Researcher: The target is a DUF2268 domain-containing protein from Bacillaceae, possibly a single domain of it.

Target sequence: MKVSIAHEYHHSVWTEEYFDPEEPVTVLDNLIFEGKAVMFEKLVYPDYSYIPINRSHILTFWEMIEDDLYKADLERSLEIITGAGNLPYLYGYSEGYKMVESYLNKHPNLTPEEWLGISEDVIFEEGDYLSNY

Starting 68-residue minibinder: MSFEELSEESREQIELAFSFLESMVDQVEENDDLDDEAREQILLHAVGTVSRIVFQVIARELAKAEDQ

The predicted pose of the binder on its target:
């Protein structure tokens, strides 16, 4: 129960403070929204993790989704998050988490309050996540 | 604001979010490696994702209403 409450709290704070309703929400945005929430819950409850993180960067799975990243496509976002079809279980939660992790590894002194509002494009691009594929 | 007052796009997005939740319920029920606590926690994460999407839909509808 406590871990999922941290996830929900992050989403509530982020949406209230930072969401811009005038901008399209892409697949990449949805992955990083969820990745930020997963990162926050792991920081608050480091001994409990129910969202598995795939530590490998497997090109064949990435190729299934890479052309979709900048599409405003909620259905595709949710397919990727759950790991529908041939994607691994909860693939999008894991990939989103790793995108955020890649950025934070390059900026190790940021607090959750500081990285909460950093835009999804900055996280993905300045985190250099694509270098893993 | 009632569901019928939402735009067609917004209603479709909410329906997608709940379809995602149904898919997560099925996926968790089929996964024999999970204990009951893990099942509950994963489903609560899915509820969190649905809640985010609903909040974003409502925020967009309110922004449109302010422009009128």
């Amino acid at each position: 129960m406590k871990v999922s409450i941290a996830h929900e709290y992050h989403h509530s704070v982020w949406t209230e403070e930072y969401f811009d309703p005038e901008e399209p929400v892409t697949v990449l945005d949805n992955l990083i929204f969820e990745g930020k929430a997963v990162m926050f819950e792991k920081l608050v409850y480091p001994d409990y993790s129910y969202i598995p993180i795939n530590r490998s960067h497997i090109l064949t799975f990435w190729e299934m989704i890479e052309d979709d990243l900048y599409k405003a496509d909620l259905e595709r976002s949710l397919e990727i998050i759950t790991g529908a079809g041939n994607l691994p279980y909860l693939y999008g939660y894991s990939e989103g988490y790793k995108m955020v992790e890649s950025y934070l590894n390059k900026h190790p002194n940021l607090t959750p309050e500081e990285w909460l509002g950093i835009s999804e494009d900055v996280i993905f691009e300045e985190g250099d996540y694509l270098s893993n594929y | 604001m009632s569901f019928e007052e939402l735009s067609e796009e917004s209603r479709e997005q909410i329906e997608l979010a709940f379809s995602f939740l149904e898919s997560m319920v099925d996926q968790v029920e089929e996964n024999d490696d999970l204990d009951d606590e893990a099942r509950e926690q994963i489903l609560l994460h899915a509820v969190g994702t649905v809640s985010r999407i609903v909040f974003q839909v409502i925020a967009r509808e309110l922004a449109k209403a302010e422009d009128q």

Where does the binder sit?

Modeller: On a largely helical site bordered by loops. Its first helix lies against target Leu74, Leu78 and Tyr89, while its second runs from target Tyr50 past His7 and Glu34 to Phe19. All structures and binding changes here come from a model's assessment of each interface, not from measurement.

Researcher: Would mutating binder Gln41 to His improve on the starting design?

Modeller: Yes, an improvement is predicted. In the second helix, glutamine hydrogen-bonds to target Ser4 and the Met1 backbone and rests against Tyr50. Histidine keeps only the Tyr50 contact, while binder His45 gains contact with target Val38. A ring may suit the neighboring tyrosine better. This mutant becomes the current lead.

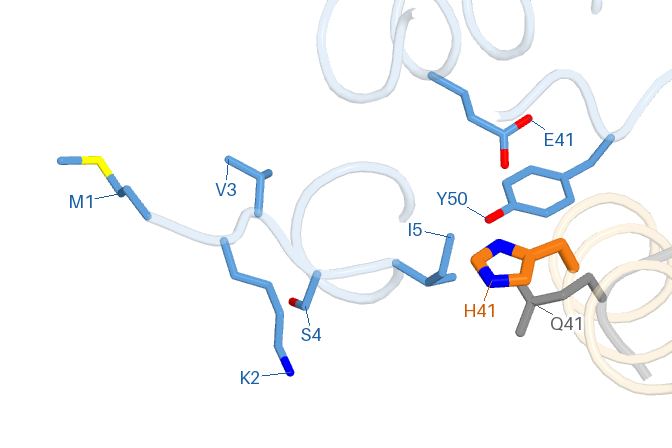
Gln41 to His near target Met1, Ser4 and Tyr50, with the old side chain gray, the new orange and target residues blue. Dashes in these pictures mark polar contacts in a single prediction; only those that persist from model to model count as bonds in the text.

Researcher: Is binding preserved, improved or reduced following binder Asn31 to Val?

Modeller: Preserved, by prediction. This loop residue goes from grazing target Tyr89 to resting against it, without evident benefit. The current lead stays.

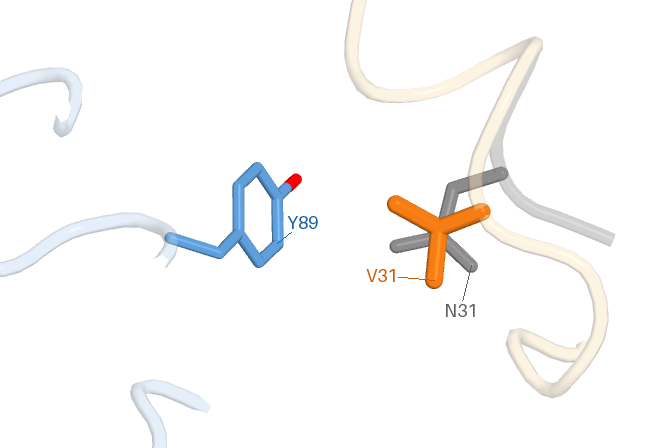
Asn31 to Val beside target Tyr89.

Researcher: Would binder Ala59 to Glu disrupt binding?

Modeller: No, modelled binding looks undisturbed. Either side chain meets target Phe19 from the second helix, so the added length and charge seem tolerated. Alanine stays.

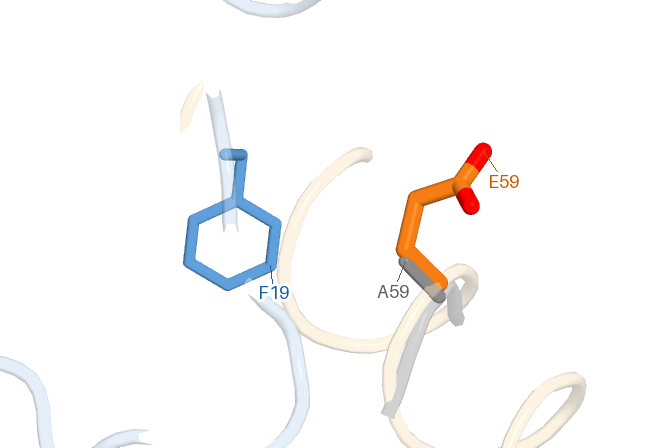
Ala59 to Glu beside target Phe19.

Researcher: Estimate whether binder Arg52 to Leu improves, impairs or maintains binding.

Modeller: It is predicted to impair binding severely. From the second helix, arginine forms a salt bridge with target Glu34, hydrogen-bonds to Asn30 and touches Phe33. Leucine lies against target His11, Trp14 and Phe33 but cannot make those polar bonds. Hydrophobic contact apparently cannot replace them, so arginine stays.

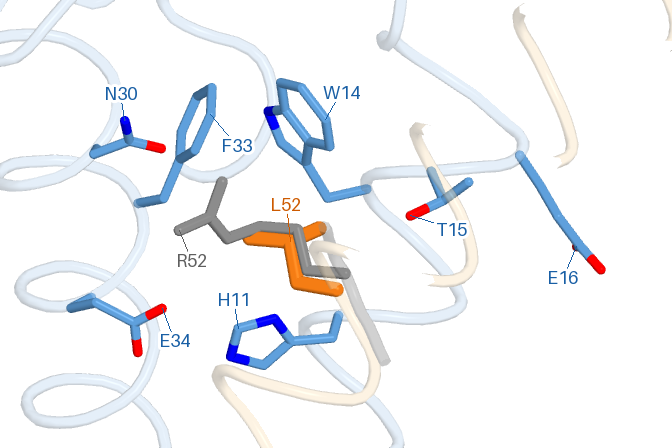
Arg52 to Leu among target His11, Trp14, Asn30, Phe33 and Glu34.

Researcher: What happens to binding with binder Gln56 to Asp?

Modeller: It is expected to go down. Both residues contact target Phe19 from the second helix, so the contacts leave this unexplained. Perhaps a short, charged side chain is less comfortable beside that ring. Glutamine stays.

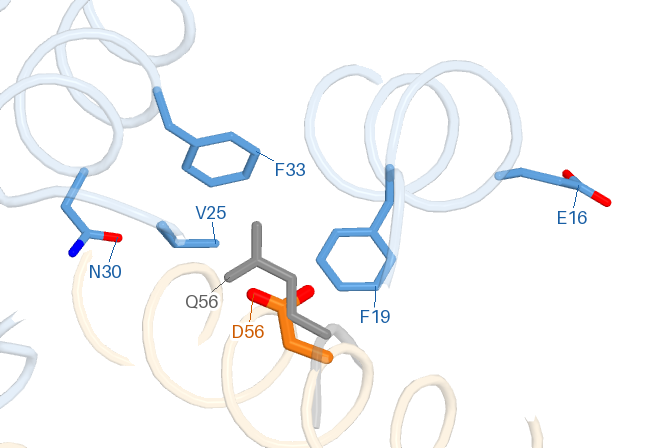
Gln56 to Asp near target Glu16, Phe19 and Val25.

Researcher: Would swapping the current lead for its Phe55 to His mutant help?

Modeller: No, the predicted change is lateral. This second-helix position trades contact with target Glu16 for a light brush against Ser12 and Thr15, suggesting that the original contact contributes little. Phenylalanine stays.

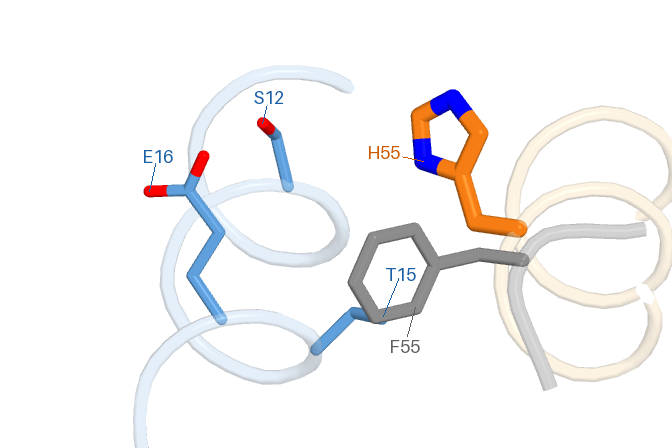
Phe55 to His near target Ser12, Thr15 and Glu16.

Researcher: Does binder Leu34 to Phe leave binding preserved, improved or reduced?

Modeller: Preserved, in the model. The larger loop residue settles against target Tyr89, which leucine hardly reaches, and binder Glu40 meets target Met1. The extra contact brings no clear gain, so leucine remains.

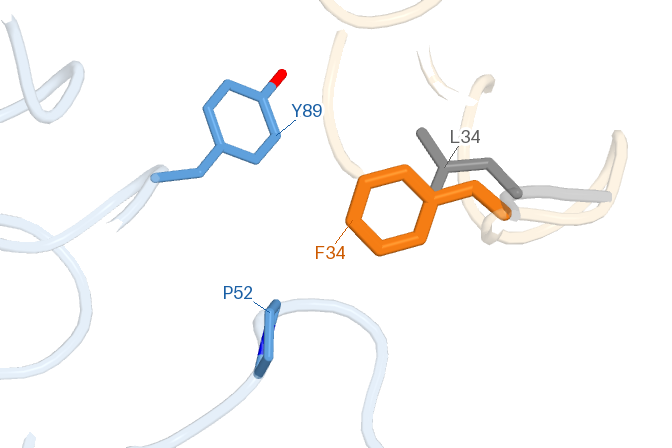
Leu34 to Phe near target Pro52 and Tyr89.

Researcher: Would binder Gln27 to Lys disrupt binding?

Modeller: No, it enhances predicted binding. In the first helix, glutamine simply leans on target Tyr89. Lysine keeps that contact, hydrogen-bonds to the target's Gly83 backbone, and bonds to Tyr89 through its own backbone. Binder Met24 and Asn31 also gain contact with target Tyr93 and Tyr89, respectively. The long, amine-tipped side chain plausibly secures this edge. This mutant, which also carries His41, becomes the current lead.

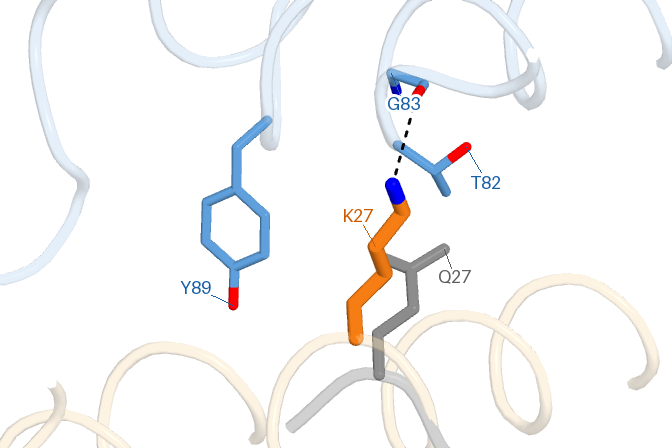
Gln27 to Lys near target Thr82, Gly83 and Tyr89.

Researcher: What is your estimate for binder Ile42 to Met: does it improve, impair or maintain binding?

Modeller: It sharply impairs computed binding. Isoleucine sits against target Leu90, and methionine keeps that contact while adding Tyr89, so the contacts don't explain the drop. A compact, branched side chain may fit this part of the second helix better than a long, flexible one. Isoleucine stays.

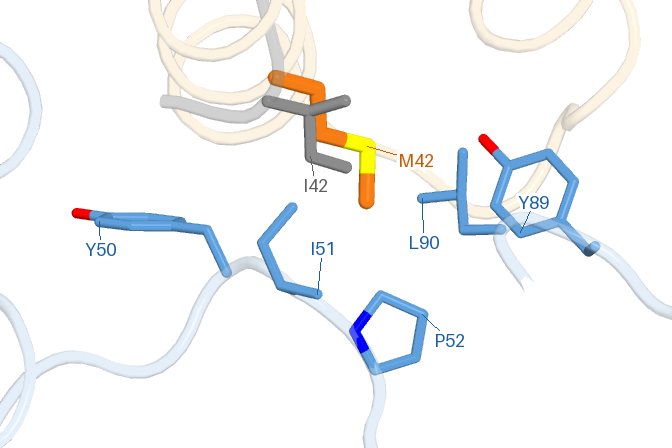
Ile42 to Met near target Ile51, Tyr89 and Leu90.

Researcher: What happens with binder Val28 to Thr?

Modeller: Predicted binding stays put. Valine, in the first helix, skims target Tyr89, whereas threonine hydrogen-bonds to it. However, binder Lys27 loses its backbone bond to that tyrosine, amid other shifts, so gains and losses may cancel. Valine remains.

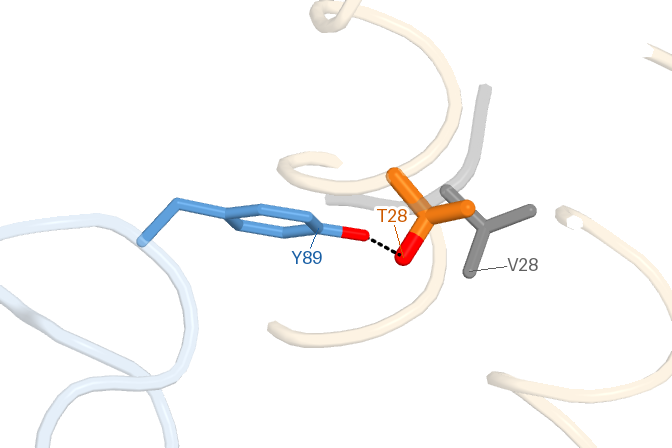
Val28 to Thr beside target Tyr89.

Researcher: Would replacing the current lead with its His45 to Leu mutant be an improvement?

Modeller: No, a setback is predicted. Histidine, in the second helix, hydrogen-bonds to target His7 and Glu41 and nestles among Ala37, Val38, Ile51 and Tyr93. Leucine touches target Ser4, His7 and Tyr93 without those bonds, and binder Thr49 loses its bond to target Tyr93. This pocket seems to prefer a polar occupant. Histidine stays.

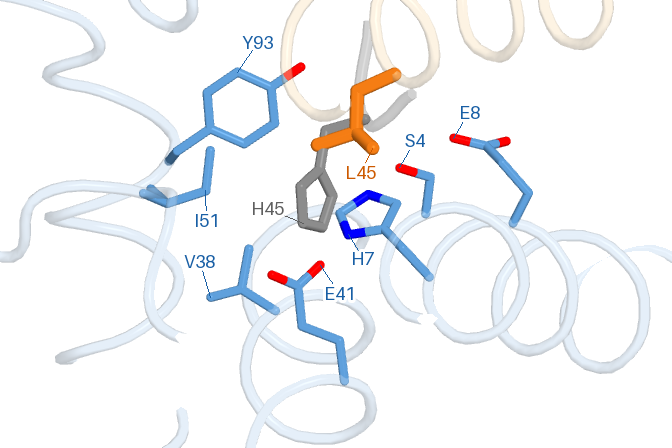
His45 to Leu among target Ser4, His7, Glu41 and Tyr93.

Researcher: Is binding preserved, improved or reduced after binder Leu44 to Ala?

Modeller: It is expected to be preserved. Leucine only brushes target Ser4 and His7 from the second helix, and alanine still grazes His7, so there is probably little to lose. The current lead is unchanged.

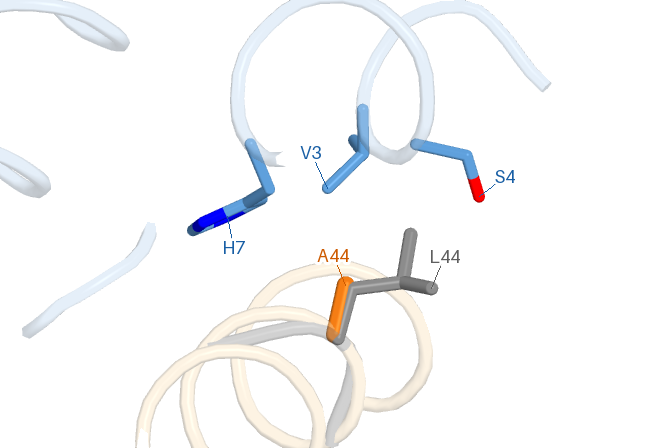
Leu44 to Ala near target Val3, Ser4 and His7.

Researcher: Would binder Ala38 to Ser disrupt binding?

Modeller: No, computed binding looks undisturbed. Both small residues sit early in the second helix, just within reach of target Tyr50. Serine also skims target Ser49 but adds no hydrogen bond across the interface. Alanine stays.

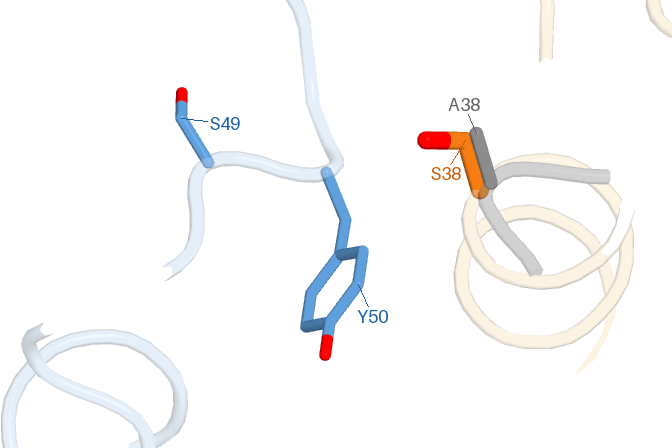
Ala38 to Ser near target Ser49 and Tyr50.

Researcher: Estimate the effect of binder Glu61 to Asp.

Modeller: It likely maintains binding, according to the prediction. The mutation shortens a second-helix side chain while keeping its charge, and neither version has lasting contact with the target. Glutamate remains.

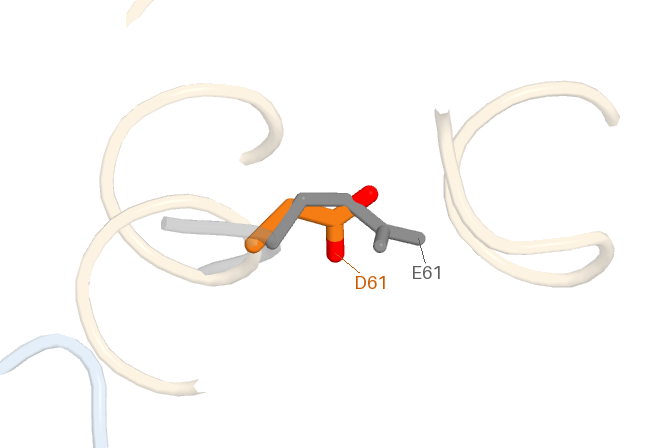
Glu61 to Asp, with no target residue close enough to show.

Researcher: What happens to binding with binder His45 to Asp?

Modeller: It stays about level in the model. Aspartate keeps hydrogen bonding to target His7, now through its backbone too, but loses the bond to Glu41 and puts a negative charge near it. Binder Lys27 and Glu37 also lose their bonds to target Gly83 and Tyr50. Given leucine's result, bonding to target His7 may matter more here than bonding to Glu41. Histidine stays.

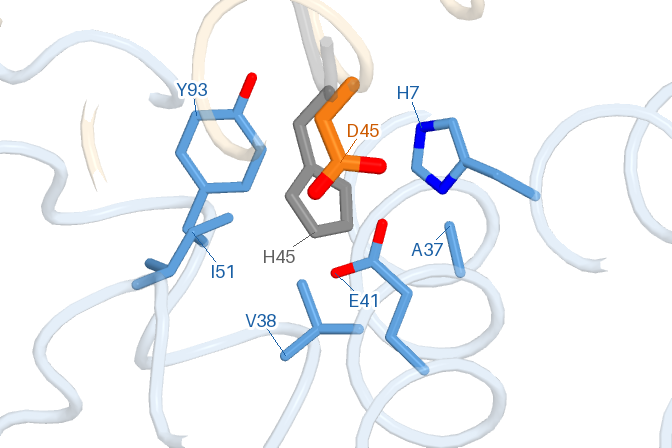
His45 to Asp among target His7, Glu41 and Ile51.

Researcher: Would the binder's Phe55 to Leu mutant improve on the current lead?

Modeller: No, it is predicted to be a sideways move. In the current lead, phenylalanine rests on target Thr15, and leucine does likewise, so an aromatic ring appears unnecessary. The mutation is not carried forward.

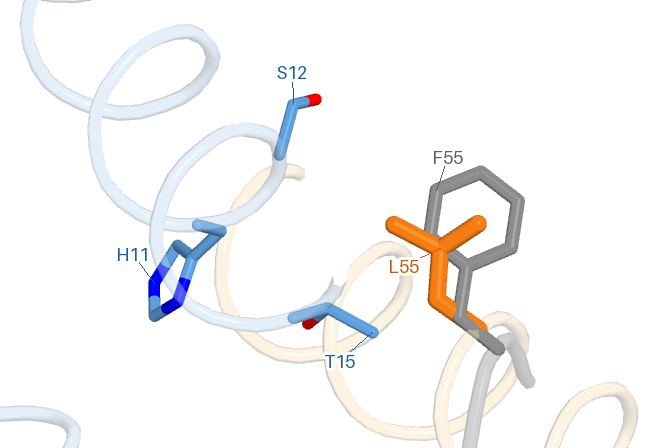
Phe55 to Leu near target His11, Ser12 and Thr15.

Researcher: Is binding preserved, improved or reduced following binder Lys27 to Tyr?

Modeller: Reduced, by prediction. Tyrosine still lies against target Tyr89 but loses the hydrogen bonds to it and to Gly83, and the contacts gained by binder Met24 and Asn31 disappear. As with glutamine, simply touching that ring seems less useful than lysine's network. Lysine stays.

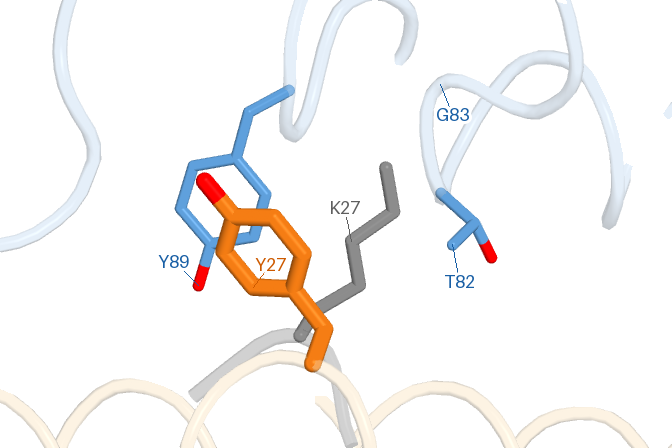
Lys27 to Tyr near target Thr82, Gly83 and Tyr89.

Researcher: Which design is best overall?

Modeller: The one combining Gln41 to His and Gln27 to Lys. Its predicted binding is far better than the starting design's, and its interface is modelled with confidence.

Final sequence: MSFEELSEESREQIELAFSFLESMVDKVEENDDLDDEAREHILLHAVGTVSRIVFQVIARELAKAEDQ

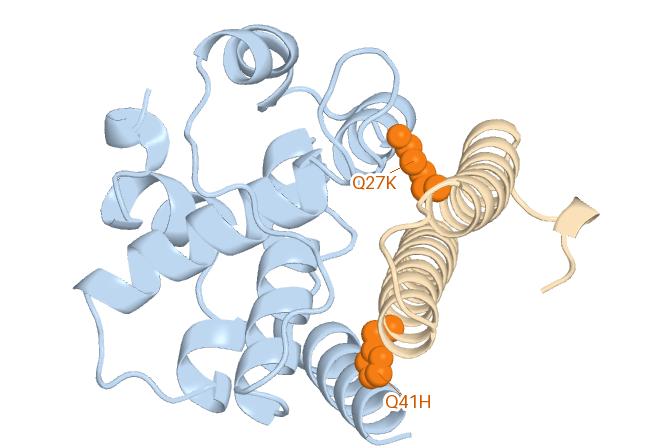
The final complex, with the target pale blue, the binder pale orange, and binder Lys27 and His41 as orange spheres.

Researcher: What does this target want from a binder?

Modeller: The predictions favor well-placed polar groups: binder Arg52 pairing with target Glu34 and Asn30, binder Lys27 reaching target Gly83 and Tyr89, and histidine or aspartate at binder position 45 bonding to target His7. They also favor binder His41, Ile42 and Gln56 against target Tyr50, Leu90 and Phe19, respectively. Binder Leu16, Phe20, Met24 and Ile53 cover the hydrophobic patch around target Leu74, Leu78 and Leu90, though no mutant tests them.

On the binder, the predictions argue against leucine at 45 or 52, methionine at 42, aspartate at 56 and tyrosine at 27. Positions 28, 31, 34, 38, 44, 55, 59 and 61 tolerate the mutations tried, but extra contact at the rim does not by itself improve predicted binding.